Designing a minibinder against a RelE/ParE family toxin

A methionine at the very start of the target chain marks one edge of this binding site. Next to it lie a short strand and a pair of helices, which offer nonpolar side chains bordered by lysine and arginine. The target is a bacterial type II toxin-antitoxin system RelE/ParE family toxin, possibly one domain of it, and the binder is a helical protein of 73 residues. All structures and binding effects described here are computed, and none is measured.

Target sequence: MLNPNLSKQSAKFLRRLSKGQPKHAKQIAMKLVELVSNPRPHDCAELKGYDYLRVDVGEYRIIYTFDDTTLFVDLIGKRNDDEIYEYSNGSRNAKFLTVV

Starting binder: NVVEFKKILAEILAKDFDNEPTKEVAKNLLKAAKEAEEFRRKGRGGEERKLAEKLQKAFEAMVKQIKEERKEQ

Predicted starting complex, target first:
């Protein structure tokens, strides 16, 4: 069983979501618990060009990796969010650091 | 911080559960996480280690309970 290590962004996203969309936050938390026990579920996929994995939970996506002891959750967001697109496509765009 | 992240998960999972065994396990995890946070700043070998072990066991119990519920559904 792995220990979850949420990135600062992932923890912040979950805290905000738990206040505004508690059922969605619960679904994501339940998926994270599954990943702790089985980091390669049938619904996971590799991100192209990266050594990261993804799973989708409704309209949300979890981007993660793991080792023998730890589940590293790097990003959690809506599938259409620009941060998720940058990560999923291996591209980076600093414009969202100044506007969003 | 591993303690803070287990606390966040426990808070989310304790909300809006209809299943009393899962809700009780999530509440126990939240209690253990809060205890570990209170002693973290003043850590001594034995006390901090005992609280960390308690937190880990509570987290493992929550994982097992959720896994069993998914099999029944």
């Amino acid at each position: 069983m792995l220990n979850p290590n949420l990135s600062k962004q992932s923890a912040k996203f979950l805290r905000r979501l738990s206040k505004g969309q508690p059922k969605h936050a619960k679904q994501i938390a339940m998926k994270l618990v599954e990943l702790v026990s089985n980091p390669r579920p049938h619904d996971c996929a590799e991100l192209k060009g990266y050594d990261y994995l993804r799973v989708d939970v409704g309209e949300y996506r979890i981007i993660y990796t793991f080792d023998d002891t730890t589940l590293f959750v790097d990003l959690i967001g809506k599938r259409n969010d620009d941060e998720i697109y940058e990560y999923s496509n291996g591209s980076r765009n600093a414009k969202f650091l100044t506007v969003v | 911080n591993v303690v803070e992240f287990k606390k966040i998960l426990a808070e989310i999972l304790a909300k809006d559960f209809d299943n009393e065994p899962t809700k009780e396990v999530a509440k126990n995890l939240l209690k253990a996480a809060k205890e570990a946070e209170e002693f973290r700043r003043k850590g001594r070998g034995g006390e901090e280690r005992k609280l960390a072990e308690k937190l880990q066991k509570a987290f493992e119990a929550m994982v097992k309970q959720i896994k069993e519920e998914r099999k029944e559904q």

At the outset, the binder's helix 1 lays F5, I8, L9, I12 and L13 against the target's strand and helices. From helix 3, F59 touches the target's M1, P4 and V36, while V63 and I66 meet its V33. Substitutions always refer to the binder. Each variant is built on and compared with the working design, the best so far.

Variant 1. With L9->F + K15->I + F59->L, predicted affinity decreases sharply. No reliable pose emerges, so only the old contacts can guide us. L9 rests on the target's P4 and A29, where a ring may be too bulky, and leucine offers less surface than F59 to the target's M1 and V36. K15 only grazes the target. The starting binder remains the working design.

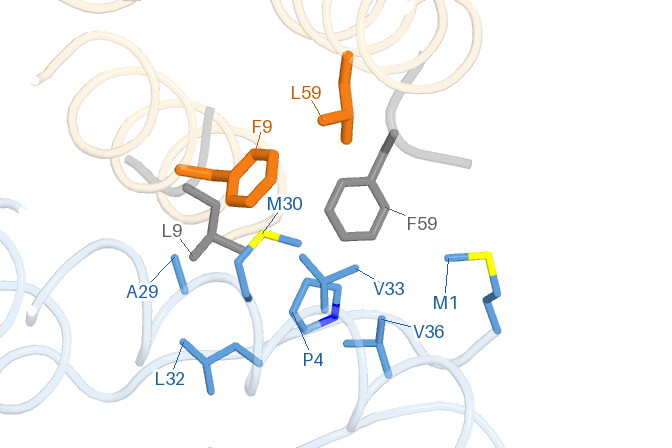
L9->F and F59->L near target M1, P4, A29, V33 and V36, with old side chains gray, new ones orange and target residues blue. Each close-up shows one of several predicted models, with close polar atoms joined by dashes; a bond that most other predictions lack is treated as absent in the text.

Variant 2. F5->K + L9->F + F59->R ranks far worse and is dropped. Again the model cannot place the binder with confidence. F5, which lies on the target's N5 and L6, and F59 both give way to charged side chains, which are costly to bury against nonpolar surface. The repeated L9->F could also be responsible.

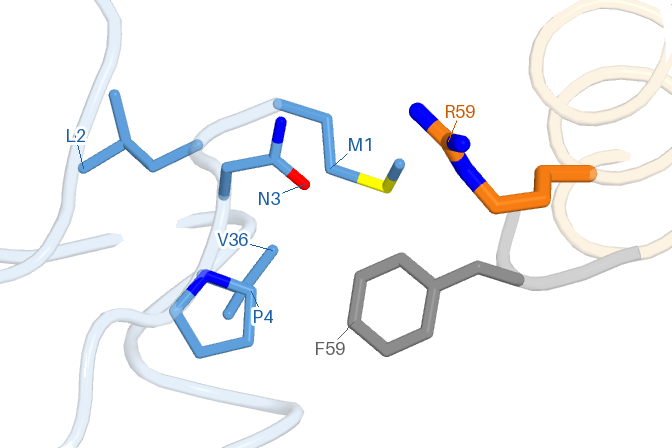
F59->R near target M1, P4 and V36, with the variant laid onto the earlier design's pose.

Variant 3. E4->T + L13->F is computed to be favorable and becomes the working design. In helix 1, L13 touches only the target's A29, whereas F13 spreads over K26, A29 and M30. A ring can cover both a methionine and the hydrocarbon stem of a lysine. This wider coverage plausibly outweighs the loss of E4's salt bridge to the target's R15, although neither substitution is tested alone.

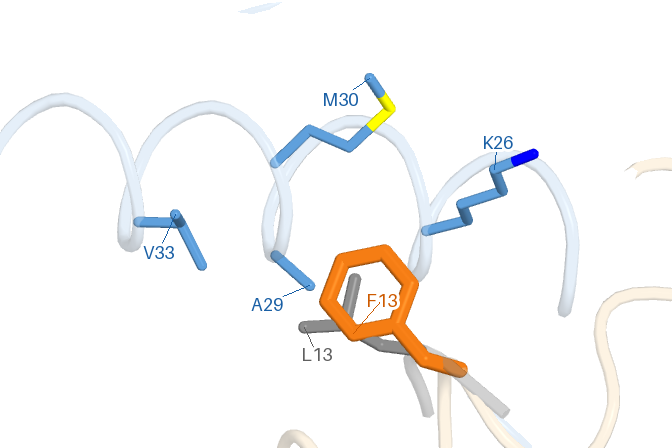
L13->F beside target K26, A29, M30 and V33.

Variant 4. Predicted affinity increases with N1->S + K6->Y + Q56->R + V63->A, and all are carried forward. Where Q56 barely reaches the target, the longer R56 lies along its M1 and hydrogen-bonds to the M1 backbone and to N3. Y6 adds a ring against the target's P4. These gains probably offset what the smaller residues give up: S1 loses contact with the target's V100, and A63 hardly touches its M1 and V33.

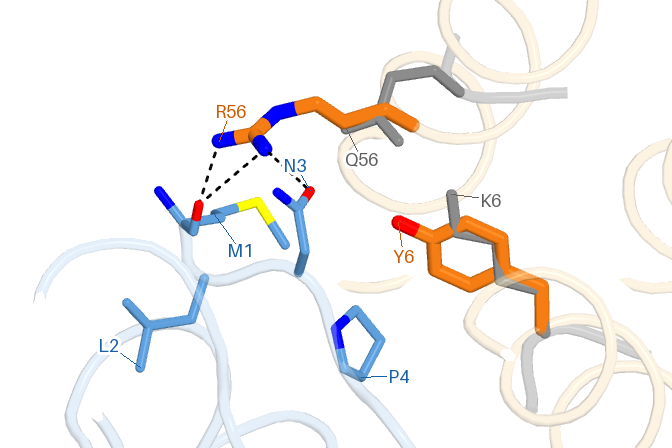
Q56->R and K6->Y beside target M1, L2, N3 and P4.

Variant 5. F5->L + D16->H is far inferior by the score and is discarded. In the working design, F5 spans the target's P4, L6, L32 and V36, but leucine reaches only P4 and L6. In the loop after helix 1, H16 trades the aspartate's salt bridge with the target's K26 for contact with its P22. The whole pose shifts, perhaps because leucine leaves the hydrophobic patch underfilled.

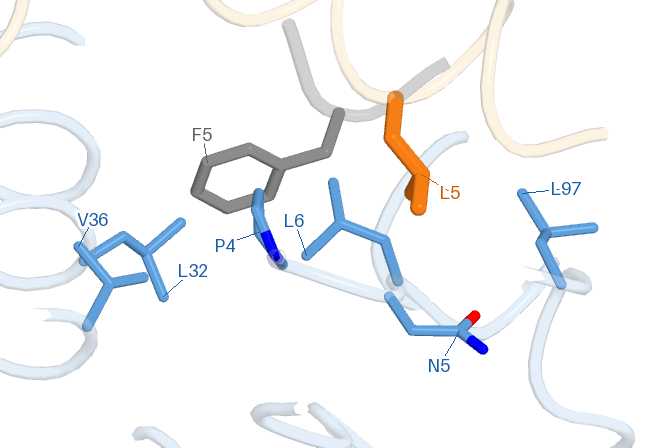
F5->L beside target P4, L6, L32 and V36.

Variant 6. I8->Y + R56->W + I66->L makes the binder much less likely to bind, by the model, so the working design stands. I8 fits against the target's A11, L14 and R15, while tyrosine keeps only A11. W56 covers the target's M1 and L2 but lacks the arginine's hydrogen bonds, and position 66 moves from the target's M30 to its V33. Bigger side chains apparently do not make up for lost fit.

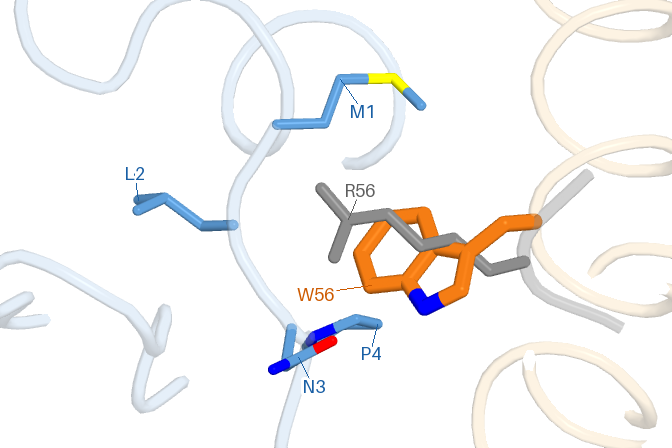
R56->W beside target M1, L2, N3 and P4.

Variant 7. L9->Y + D16->P + F59->Y + A63->S is computed to be strongly unfavorable and is set aside. There is no dependable pose to inspect. Another ring replaces L9 beside the target's A29 and L32, and proline both removes the charge that pairs with its K26 and restricts the binder's loop. Positions 59 and 63 each gain a hydroxyl near the target's M1 and V33. These effects cannot be separated here.

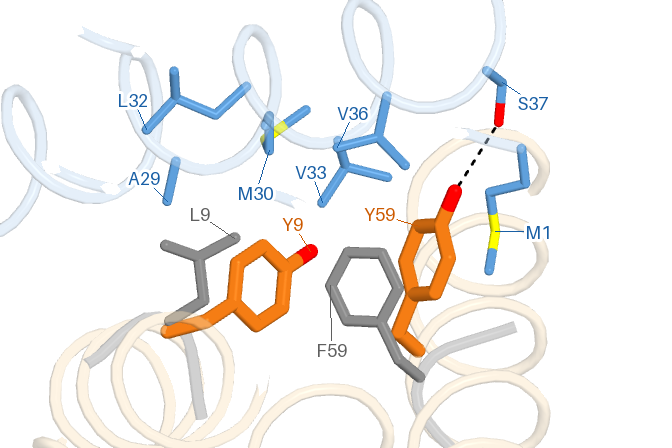
F59->Y and L9->Y near target M1, A29, L32, V33 and V36.

Variant 8. For Y6->E + E60->Q, predicted affinity decreases, and neither is kept. Q60 touches the target's M1 just as E60 does. E6, however, abandons the target's P4, and R56 loses its hydrogen bonds to the target's M1 and N3. Loosening this end of the site seems to cost more than a new salt bridge from the binder's E11 to the target's R15 returns.

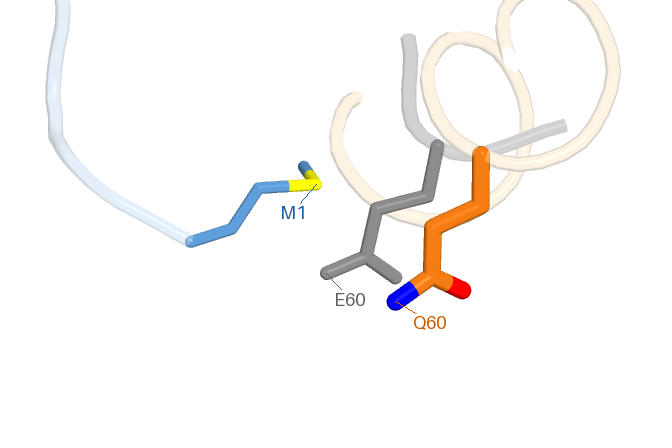
E60->Q beside target M1.

Variant 9. S1->T + I8->K + L9->W ranks much worse and is rejected. The model finds no convincing pose. Lysine brings a positive charge to where I8 meets the target's L14 and R15, and tryptophan may crowd its A29 and L32. S1 has little contact to lose. Each variant with a ring at position 9 has fared badly, though always in company with other substitutions.

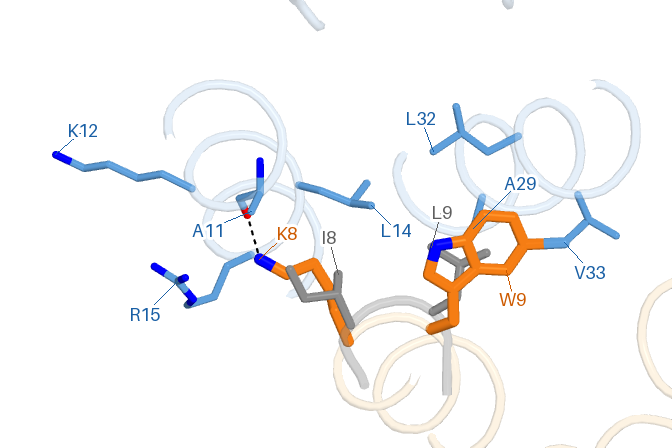
I8->K and L9->W near target A11, L14, R15, A29 and L32.

Variant 10. S1->T + F59->L + E69->Y is inferior by the score, leaving the working design unchanged. L59 keeps the target's M1 and V33 but falls short of V36, and T1 has no lasting contact. Y69 does find the target's M30, and the binder's loop gains contacts with its K26. The smaller side chain at 59 is a plausible cause.

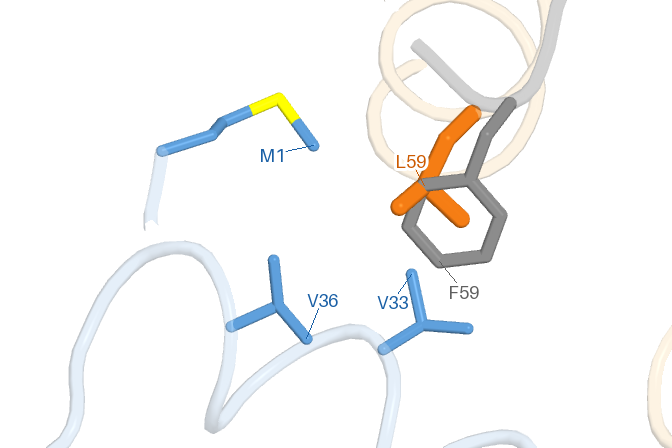
F59->L beside target M1, V33 and V36.

Variant 11. With V2->Q + F59->Y + R70->Q, the binder is more likely to bind, by the model, and this is the new working design. Y59 preserves the ring's contacts with the target's M1, V33 and V36, so tyrosine here is unlikely to explain variant 7 by itself. Q2 reaches the target's N3 as well as P4. Q70 stays on the target's M30 but gives up the salt bridge to its E34, which appears dispensable.

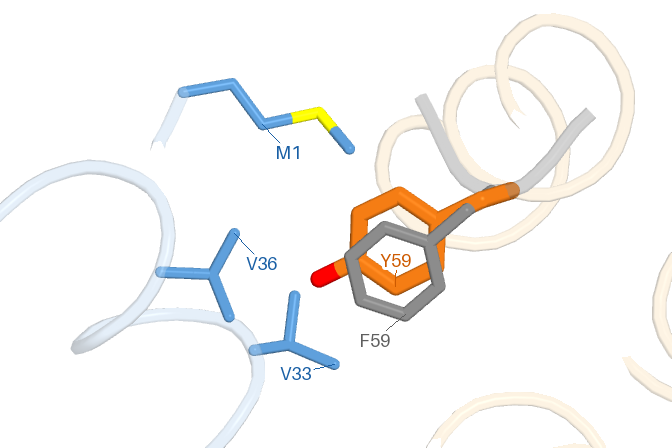
F59->Y beside target M1, V33 and V36.

Variant 12. Predicted affinity decreases greatly with F5->Y + D16->P + L51->Y, and none is retained. The binder cannot be placed reliably. Tyrosine adds a hydroxyl where F5 meets the target's L6, L32 and V36, and proline again removes the pairing with its K26. L51 makes no regular target contact, so any effect there might come through the binder's own fold.

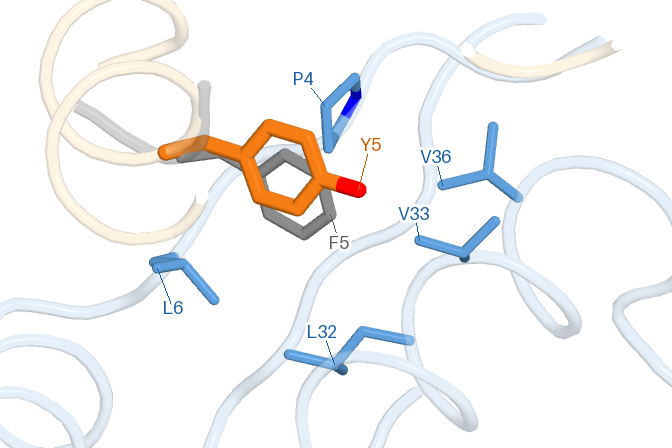
F5->Y near target P4, L6, L32 and V36.

Variant 13. F5->Y + L9->I + E69->W ranks better and takes over as the working design. Y5 holds the target's P4, L6 and L32, though not V36, which points to the other substitutions as the trouble in variant 12. I9 keeps leucine's size and its contact with the target's A29, and F13 now reaches V33 too. W69 has no steady contact, and salt bridges from both E69 and D16 to the target's K26 vanish. The contacts do not clearly explain the gain.

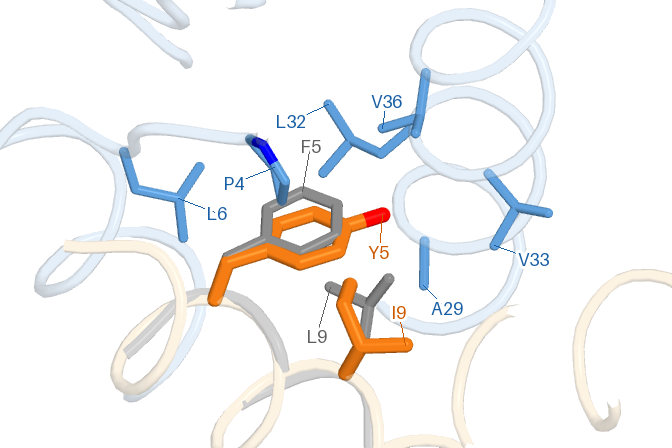
F5->Y and L9->I beside target P4, L6, A29 and L32.

Variant 14. E20->K + K23->R + A52->L + Q65->E is superior by the score and is adopted. None of these positions in helices 2 and 3 holds a target contact before or after. Elsewhere, S1 forms a backbone-to-backbone hydrogen bond with the target's L6, and I12 gains the target's L14 and S18, while F13 and I66 lose some contact. The effect is presumably indirect, perhaps through how the binder's helices sit together.

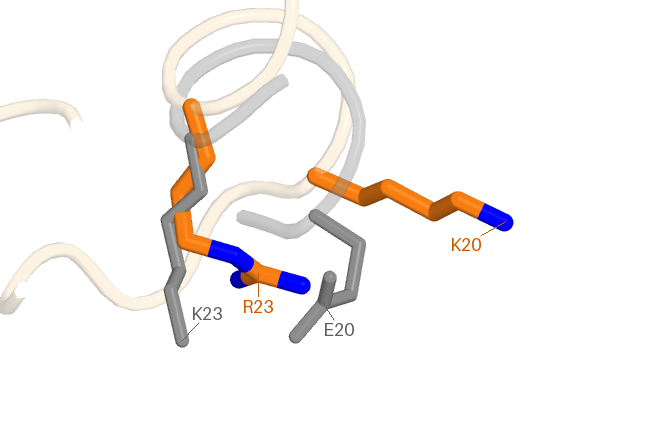
E20->K and K23->R, with no target residue close enough to be drawn.

Variant 15. K34->R + E47->K + K71->A is computed to be unfavorable and is not kept. These positions also make no stable contact with the target. W69 loses the target's M30, which it touches in the working design, while Q2 and F13 gain contact with the target's N3 and K26, respectively. Such small shifts offer no clear explanation.

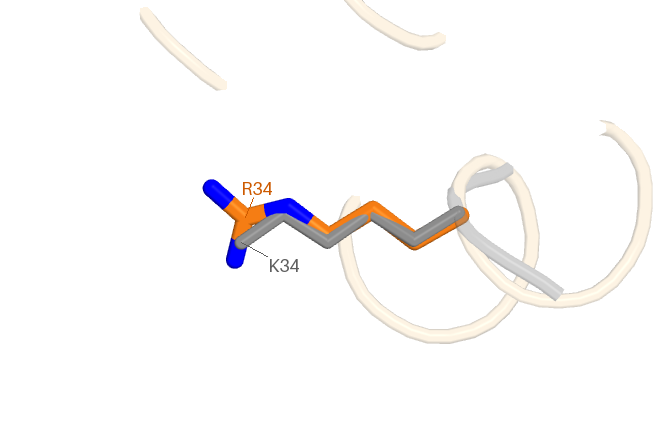
K34->R, with no target residue close enough to be drawn.

Variant 16. Y5->W + K7->R + F17->N + K67->R ranks worse and is dropped. W5 extends to the target's V36, but N17 gives up the phenylalanine's hold on the target's K26 and M30. R7 comes close to the like-charged R15 of the target, and R67 stays clear of the interface. The binder also loses its S1 hydrogen bond and its Y6 contact, so any benefit from tryptophan seems to be outweighed.

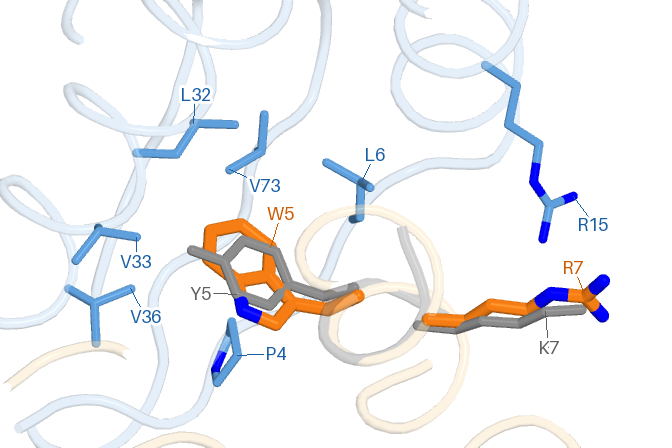
Y5->W and K7->R beside target P4, L6, R15, L32 and V36.

The best design overall is variant 14, which accumulates the substitutions of variants 3, 4, 11, 13 and 14. It ranks far better than the starting binder, and its interface is predicted with confidence.

Final binder: SQVTYYKIIAEIFAKDFDNKPTREVAKNLLKAAKEAEEFRRKGRGGEERKLLEKLRKAYEAMAKEIKEWQKEQ

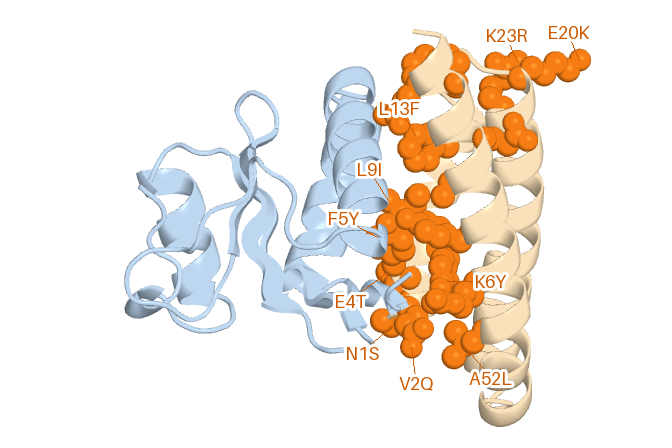
The final complex, with the target pale blue, the binder pale orange and side chains that differ from the start as orange spheres.

What does this target want from a binder? Since substitutions always come in groups, each preference is an inference. Along the binder's helix 1, the predictions favor phenylalanine or tyrosine at 5 against the target's P4, L6 and L32, and tyrosine at 6 on its P4. They favor aliphatic side chains at 8, 9 and 12 against the target's helices, with leucine or isoleucine at 9 opposite A29. Rings at 13 and 17 cover the surface around the target's M30, helped by W69 and Q70. In helix 3, the predictions favor arginine at 56 to hydrogen-bond with the target's M1 backbone and N3, and a ring at 59 across its M1, V33 and V36.

The predictions argue against rings at 8 or 9, leucine or a charge at 5 or 59, proline at 16, and extra positive charge near the target's R15. Several salt bridges disappear in variants that rank better, so the model appears to value close nonpolar fit and hydrogen bonds to the start of the target chain above charge pairing at the rim.